Engineer: The target is a MerR family transcriptional regulator from Oenococcus sicerae: MLSVKDVSKRLHLTAYTIRYYDDQGLFPNTSRDVNNQRQFAEDDLVWIHTIDCFRQAGMTVKELRHYTDLVQSGPSTQAERYQMILKLQKKAVSEMAAIQKRMIVINRKLAFYGQALTSDEKNQS

The starting antibody Fv, with heavy (HC) and light (LC) chains each numbered sequentially, is: VH: QVQLQQSGPELVRPGASVKMSCKASGYTSRHLIMHWVKQRPGQALEWIGMISQLFSINTLNQKFRGKATLNVDKSSNTAYMQLSSLTSEDSAVYYCARRGYDSVYWGQGTTLTVSS VL: DIQMTQSPASLSASVGETVTITCRASENIYNSLTWYQQKQGKSPQLLVYNADYLAEGVPSRFSGSGSGTQFSLKINSLQPEDFGGYFCQHELLPPYTFGGGTKLEVK

Structure prediction before any mutation:
């Protein structure tokens, strides 16, 4: 069994984030050891990573709980899960486009300042 | 550690069916998650499909629709693959694999020989 | 389906040399790329996951790099046990296809 510290190291997530997700009811399989500390199985790593990815892509905690409930209900809910992920994909695509726009400005500034620094070095020789 | 023990070699005639097993052991796993992979001699691996009890999904490579059927038995922690309508093209080593987040455990392989 | 093109198919090298194996995806797979080693007659062994993370127990002379469509596996200072087969696999969307493989042979 894995501790919160073990999961944090393996997934590169803070212990705070892991505890927060569990406290929000997003981990249906979390157990406690004899010292009342959270314990996770190896397959929980894939689940926690997926939940974190969905959260970072813009799924709300309420939507994540609904997704979790649908998974727990079995294969009959796959069509609704698919629609939830399509909605999430559209959000993620929109966010990528916004980041690309910001990168255009950033790259222009790097080019301008890079040229200025190269010109200063050459003129100072 | 997770260990995957596959069923023994099979020698069968064309047109028959075969059912292979992959038994998982390892006490840190709550759900059976299993991939199946085909490797013909001297060729690259081919992904057949997977079952995940964790996400309640079953996915099959379209190339293997009608050829392969994947099942799991949670009570025995065993995954099964049935191959039907066997031809010489099905002669290969078949692996089961458990893909974790940062780990992959492979069975030892099951050799299938389809001979007339 | 996403196709994985692996090169070279065969590579000869001596112990102590540094080699690089490449994989190209037919479309963007982000960092969803895994490297395996496979000795003849054996099942594959995980080397690298998510393009550049070394699996537990893999020597630090192995490293993965790349993102998008271009990926590399580098082996520094080859050891005798490093000779064998190497495969990449993507895991973005089913089917999770493999590269054609690289046979690394002692010169």
């Amino acid at each position: 069994m894995l501790s919160v510290k073990d999961v944090s190291k393996r997934l590169h997530l803070t212990a705070y984030t892991i505890r927060y997700y569990d406290d929000q009811g997003l981990f249906p399989n979390t157990s406690r050891d004899v010292n009342n500390q959270r314990q996770f199985a190896e397959d929980d790593l894939v689940w926690i990573h997926t939940i974190d990815c969905f959260r970072q892509a813009g799924m709300t905690v309420k939507e994540l709980r609904h997704y979790t409930d649908l998974v727990q209900s079995g294969p009959s809910t796959q069509a609704e899960r698919y629609q939830m992920i399509l909605k999430l994909q559209k959000k993620a695509v929109s966010e990528m486009a916004a980041i690309q726009k910001r990168m255009i400005v950033i790259n222009r500034k790097l080019a301008f300042y890079g040229q200025a620094l190269t010109s200063d070095e050459k003129n100072q020789s | 550690q997770v260990q995957l023990q596959q069923s023994g070699p099979e020698l069968v005639r064309p047109g028959a069916s075969v059912k292979m097993s992959c038994k998982a052991s390892g006490y840190t796993s709550r759900h059976l998650i299993m991939h199946w992979v085909k490797q013909r001699p001297g060729q690259a691996l081919e992904w057949i499909g997977m079952i995940s009890q964790l996400f309640s999904i079953n996915t099959l490579n379209q190339k293997f629709r009608g050829k392969a059927t994947l099942n799991v038995d949670k009570s025995s922690n065993t995954a099964y693959m049935q191959l039907s309508s066997l031809t010489s093209e099905d002669s290969a080593v078949y692996y089961c694999a458990r893909r974790g987040y940062d780990s992959v455990y492979w069975g030892q392989g099951t050799t299938l020989t389809v001979s007339s | 389906d996403i196709q994985m093109t692996q090169s070279p198919a065969s590579l000869s090298a001596s112990v102590g040399e540094t080699v690089t194996i490449t994989c190209r995806a037919s479309e963007n797979i982000y960092n969803s790329l895994t490297w395996y080693q496979q000795k003849q007659g054996k099942s594959p062994q995980l080397l690298v996951y998510n393009a550049d993370y070394l699996a537990e127990g893999v020597p630090s002379r192995f490293s993965g790099s790349g993102s998008g469509t271009q990926f590399s596996l580098k082996i520094n200072s080859l050891q005798p046990e490093d000779f064998g087969g190497y495969f990449c696999q993507h895991e973005l969307l089913p089917p999770y296809t493999f590269g054609g493989g690289t046979k690394l042979e002692v010169k």

Analyst: Every structure and effect here comes from prediction, not measurement.

Engineer: The first trial is HC Tyr101→Ile + Asp102→Asn. Tyr101 rests against target Leu11, Leu45 and His49, while Asp102 forms a salt bridge with target Arg10. What happens?

Analyst: Predicted binding is sharply reduced, and no reliable pose emerges. Losing the ring, the charge or both could be responsible.

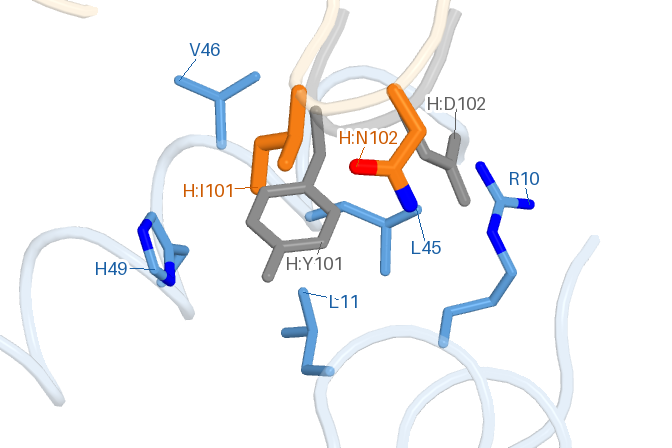
HC Tyr101→Ile + Asp102→Asn near target Arg10, Leu11, Leu45 and His49, with old side chains gray, new ones orange and target residues blue. Here and below, any dashes link polar atoms that lie close in one sampled model; the discussion ignores those that don't recur across predictions.

Engineer: And HC Arg30→Lys + Leu54→Ile? Arg30 hydrogen-bonds to the target backbone at Asn29 and Gln39 and pairs with its Asp44. Leu54 lies against target Val46 and Trp47.

Analyst: Predicted binding is essentially unchanged. Lys30 only grazes target Asn29, while Ile54 meets its Asp43 and Trp47. Arginine's network looks dispensable, though a new bond from HC Ser29 to target Asp43 may compensate.

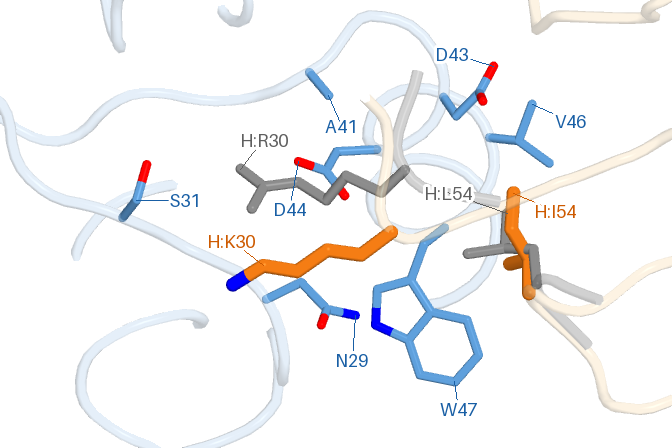
HC Arg30→Lys + Leu54→Ile near target Asn29, Asp43, Asp44 and Trp47.

Engineer: What about HC Arg30→Lys + Asn58→Thr? Asn58 has no stable target contact.

Analyst: The pair is predicted to be tolerated, without gain. Lys30 again drops arginine's bonds, and Thr58 stays free. The starting design remains the parent.

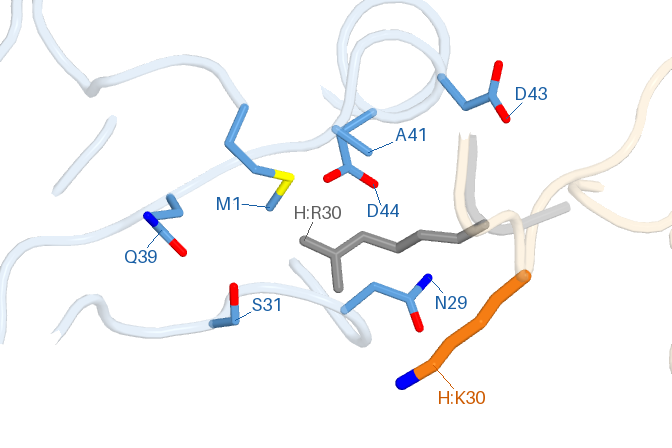
HC Arg30→Lys near target Asn29, Gln39 and Asp44.

Engineer: Take HC Leu54→Val + Asp102→Trp, at the contacts with target Val46, Trp47 and Arg10.

Analyst: This is expected to hurt badly, leaving no dependable pose. Valine may reach too little, or tryptophan may be too bulky.

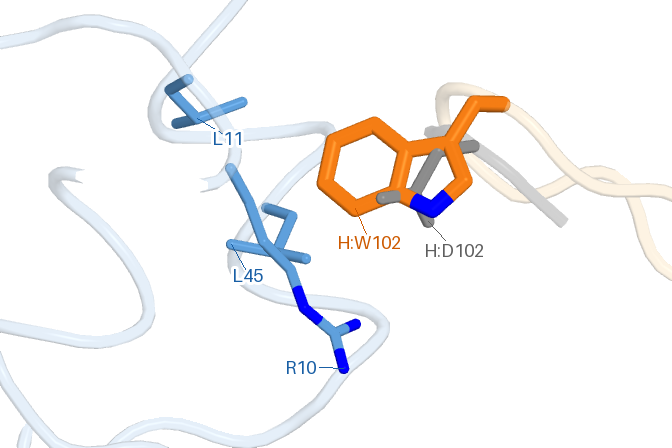
HC Asp102→Trp near target Arg10, Leu11 and Leu45.

Engineer: How does HC His31→Asn + Arg99→Gln fare? His31 hydrogen-bonds to target Asp43, and Arg99 makes no lasting contact.

Analyst: Predicted binding is improved, making this the parent. Asn31 bonds to target Asn29, and HC Ile33 gains packing on target Val46. The small amide may suit that polar loop, though Gln99, still out of contact, could help indirectly.

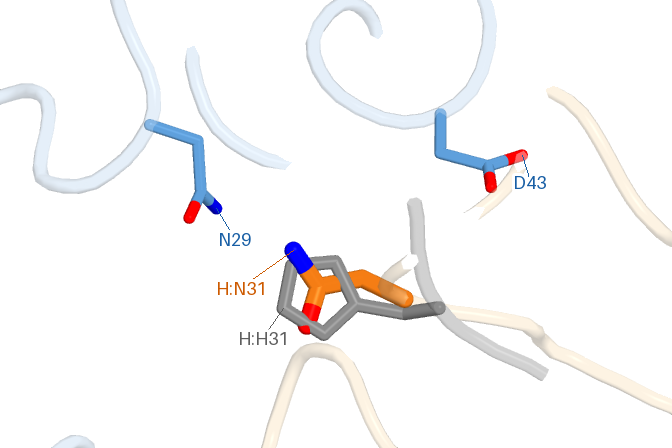
HC His31→Asn near target Asn29 and Asp43.

Engineer: Consider HC Phe55→Thr + Ile57→Val. Phe55 sits against target Val46, Trp47 and Thr50, its backbone bonding to target Arg81. Ile57 brushes target Gln78 and Arg81.

Analyst: The predicted effect is strongly negative, with no trustworthy pose. Threonine probably cannot cover the greasy helical surface as phenylalanine does, although Val57 may contribute.

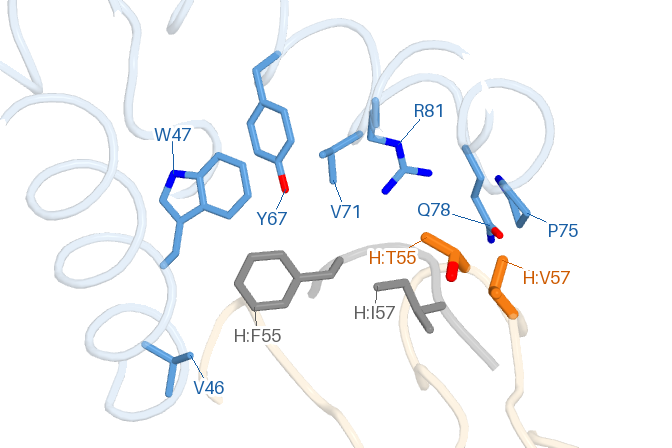
HC Phe55→Thr + Ile57→Val, overlaid on the parent's pose, near target Val46, Trp47, Gln78 and Arg81.

Engineer: What of HC Ser56→Ala + LC Tyr96→Gln? Ser56 bonds to the backbone of target Val71, touches its Gly74 and Pro75, and uses its own backbone to bond to target Gln78. Tyr96 has no steady contact.

Analyst: This is expected to help, and both replacements enter the parent. Ala56 loses the Val71 bond, keeps the rest and adds a backbone bond to target Arg81. A methyl plausibly fits this loop, but an indirect benefit from Gln96, which stays clear of the target, is also possible.

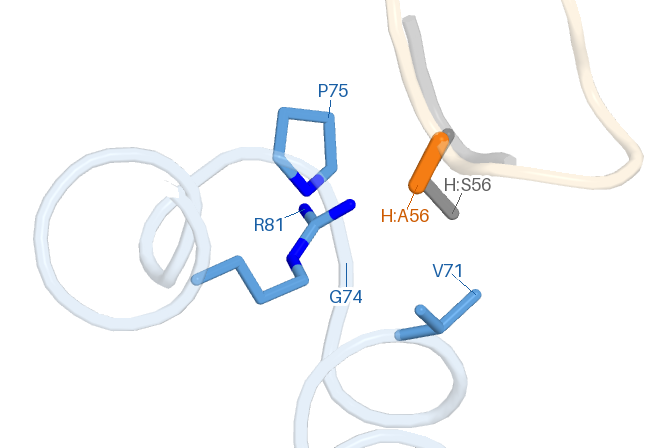
HC Ser56→Ala near target Val71, Gly74, Pro75 and Arg81.

Engineer: And HC Gly100→Ala + Asp102→Leu? Gly100 skims target Val46. Asp102 pairs with target Arg10 but also sits near its like-charged Glu42.

Analyst: Predicted binding holds level, so the parent stays. Ala100 still skims Val46, Leu102 loses contact, and HC Asn31 loses its bond. Relieved repulsion and new packing of HC Tyr101 on target Val46 may offset the missing salt bridge.

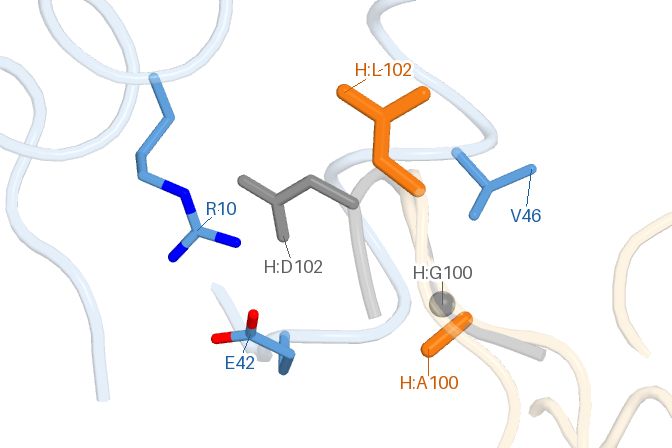
HC Gly100→Ala + Asp102→Leu near target Arg10, Glu42 and Val46.

Engineer: How about HC Asn31→Phe + Ala56→Pro? Asn31 contacts target Asn29 and Asp43, and Ala56's backbone bonds to target Gln78 and Arg81.

Analyst: That is predicted to be very damaging, and the pose becomes uncertain. Phenylalanine lacks the bonding amide, while proline constrains the backbone and removes its NH. Either could matter.

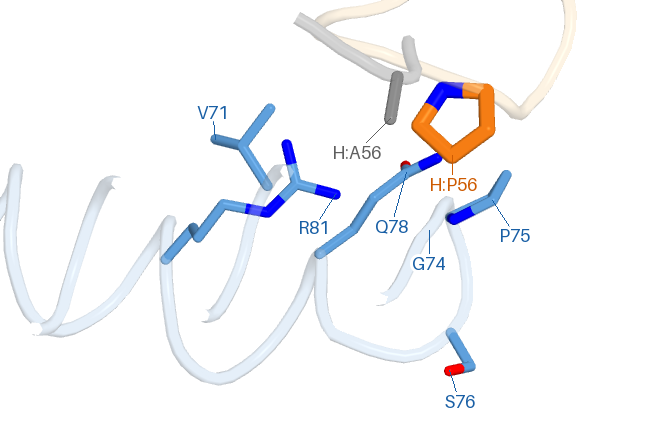
HC Ala56→Pro, overlaid on the parent's pose, near target Gly74, Pro75, Gln78 and Arg81.

Engineer: Now HC Leu54→Ile + Asp102→Pro, again facing target Val46, Trp47 and Arg10.

Analyst: Predicted binding is greatly reduced. Ile54 keeps only Trp47, Pro102 loses contact, and HC Ala56 loses its bond to target Arg81. Since Ile54 and loss of the salt bridge each appear in tolerated pairs, proline distorting the loop is a plausible cause.

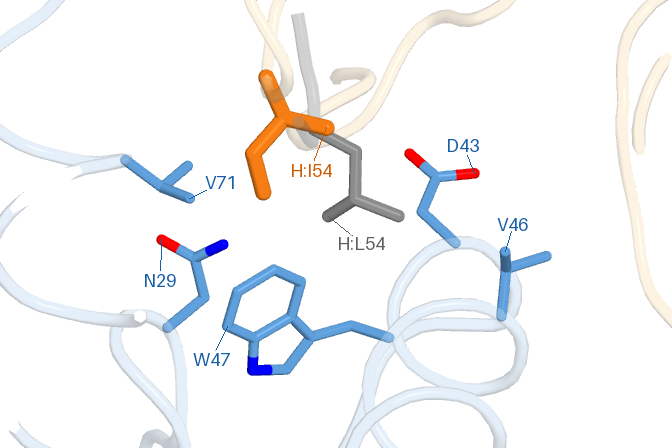
HC Leu54→Ile near target Val46 and Trp47.

Engineer: What if the pair is HC Asn31→Asp + Leu54→Ile? The old residues touch target Asn29 and Asp43, and Val46 and Trp47, respectively.

Analyst: Here the predicted effect is heavily negative. Asp31 loses the Asn29 bond and hardly reaches Asp43, whose charge may repel it. Ile54 again misses Val46, so it may also suit this parent less than the starting design.

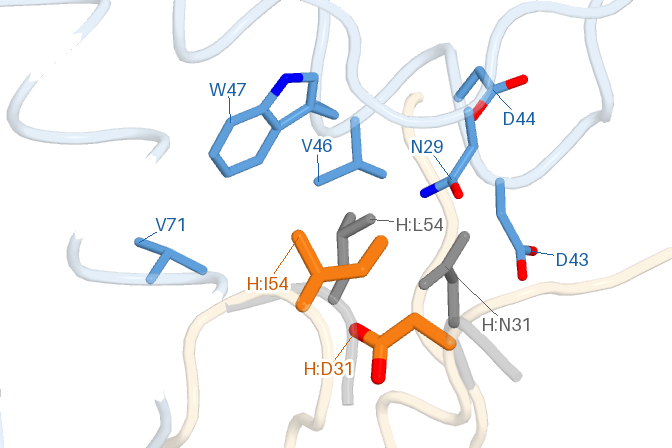
HC Asn31→Asp + Leu54→Ile near target Asn29, Asp43, Val46 and Trp47.

Engineer: Take HC Ala56→Ser + LC Asn31→Asp. Ala56 nestles against target Gly74 and Pro75, while LC Asn31 has no stable contact.

Analyst: The predicted effect is neutral, and the parent stands. Ser56 regains its bond to target Val71 and keeps the backbone bonds, while LC Asp31 stays free. Both small residues seem acceptable, so alanine alone may not explain the earlier gain.

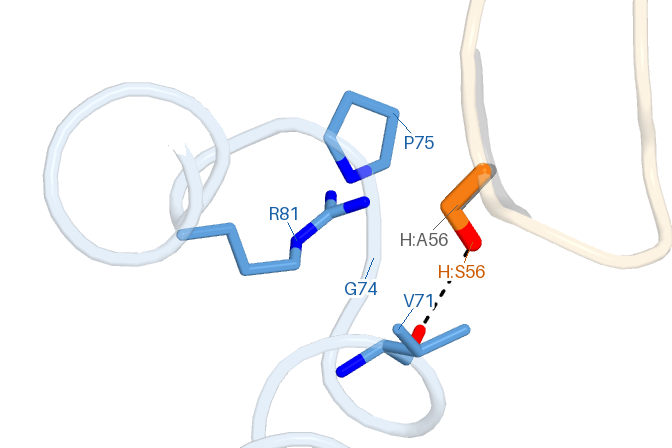
HC Ala56→Ser near target Val71, Gly74, Pro75 and Arg81.

Engineer: And HC Leu32→His + Tyr101→Lys? Leu32 grazes target Asp43, and Tyr101 covers its Leu11, Leu45 and His49.

Analyst: This is expected to hurt severely. Neither new residue holds a contact, and HC Asp102 loses its salt bridge as the interface rearranges. Charged lysine is probably a poor substitute for a ring on this largely nonpolar patch, though His32 may share responsibility.

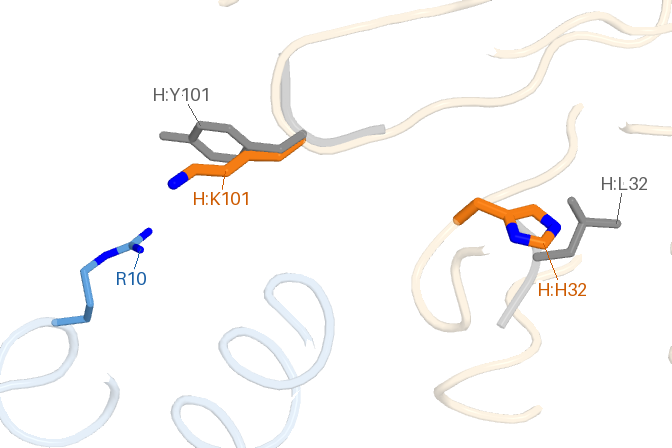
HC Leu32→His + Tyr101→Lys near target Arg10, with the parent overlaid on the new pose.

Engineer: What does HC Ile57→Met + Asn58→Thr do? Both old residues lightly touch target Gln78, and Ile57 also brushes its Arg81.

Analyst: It is predicted to be advantageous and becomes the parent. Met57 packs against Gln78, though HC Ala56 loses its bond there, and Thr58 remains marginal. Methionine's flexible reach is the likelier contributor, since Thr58 brings no gain in its earlier pairing.

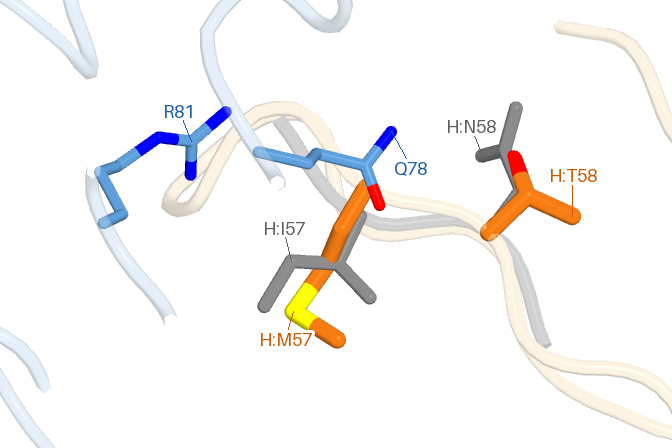
HC Ile57→Met + Asn58→Thr near target Gln78 and Arg81.

Engineer: Consider HC Leu54→Ser + Tyr101→Phe. Leu54 covers target Val46 and Trp47, and Tyr101 its Leu11, Leu45 and His49.

Analyst: Predicted binding is reduced. Phe101 keeps tyrosine's contacts, whereas Ser54 makes only glancing ones. That points to lost hydrophobic packing at 54, without ruling out a role for tyrosine's hydroxyl.

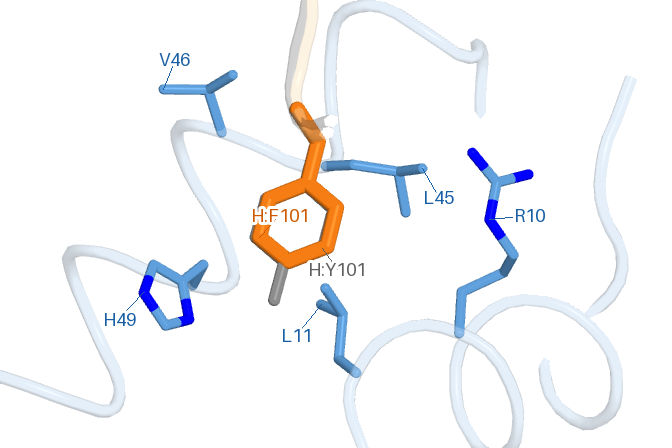
HC Tyr101→Phe near target Leu11, Leu45 and His49.

Engineer: How does HC Asn31→Ser + Thr58→Tyr fare? Asn31 bonds to target Asn29, and Thr58 skims its Gln78.

Analyst: The predicted effect is negative. Ser31 only brushes target Asp43, perhaps being too short to reach Asn29. Tyr58 adds bulk without a firmer contact.

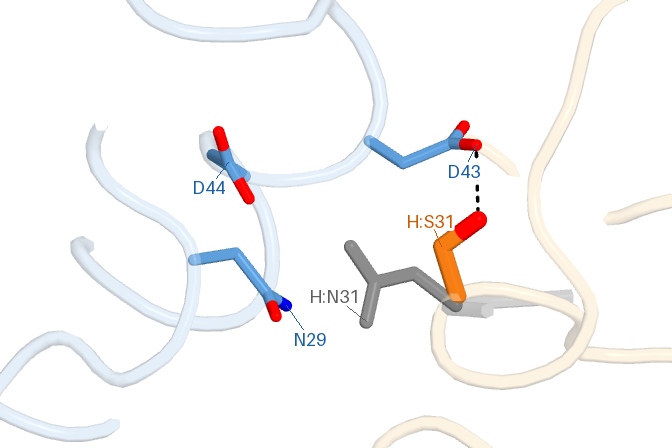
HC Asn31→Ser near target Asn29, Asp43 and Asp44.

Engineer: Which design is best overall?

Analyst: The one carrying HC His31→Asn + Ser56→Ala + Ile57→Met + Asn58→Thr + Arg99→Gln + LC Tyr96→Gln. Its predicted binding is greatly improved over the start, with a confidently modelled interface: VH: QVQLQQSGPELVRPGASVKMSCKASGYTSRNLIMHWVKQRPGQALEWIGMISQLFAMTTLNQKFRGKATLNVDKSSNTAYMQLSSLTSEDSAVYYCARQGYDSVYWGQGTTLTVSS VL: DIQMTQSPASLSASVGETVTITCRASENIYNSLTWYQQKQGKSPQLLVYNADYLAEGVPSRFSGSGSGTQFSLKINSLQPEDFGGYFCQHELLPPQTFGGGTKLEVK

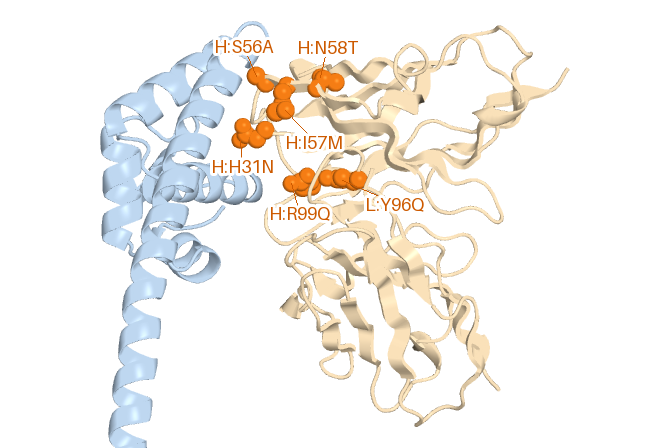
The final complex, with the target pale blue, the binder pale orange and changed side chains as orange spheres.

Engineer: So what does this target want from a binder?

Analyst: With replacements always paired, individual roles are inferences. The predictions favor hydrophobic HC Leu54 and Phe55 against target Val46 and Trp47, and an aromatic ring, preferably tyrosine, at HC 101 against target Leu11, Leu45 and His49. They also favor a neutral amide at HC 31 facing target Asn29, alanine or serine at HC 56 beside target Gly74, and methionine at HC 57 reaching target Gln78. The charge pairs of HC Arg30 and Asp102 appear negotiable.

They disfavor small polar residues at HC 54 and 55, isoleucine or lysine at HC 101, proline at HC 56 or 102, tryptophan at HC 102, and aspartate, serine or phenylalanine at HC 31.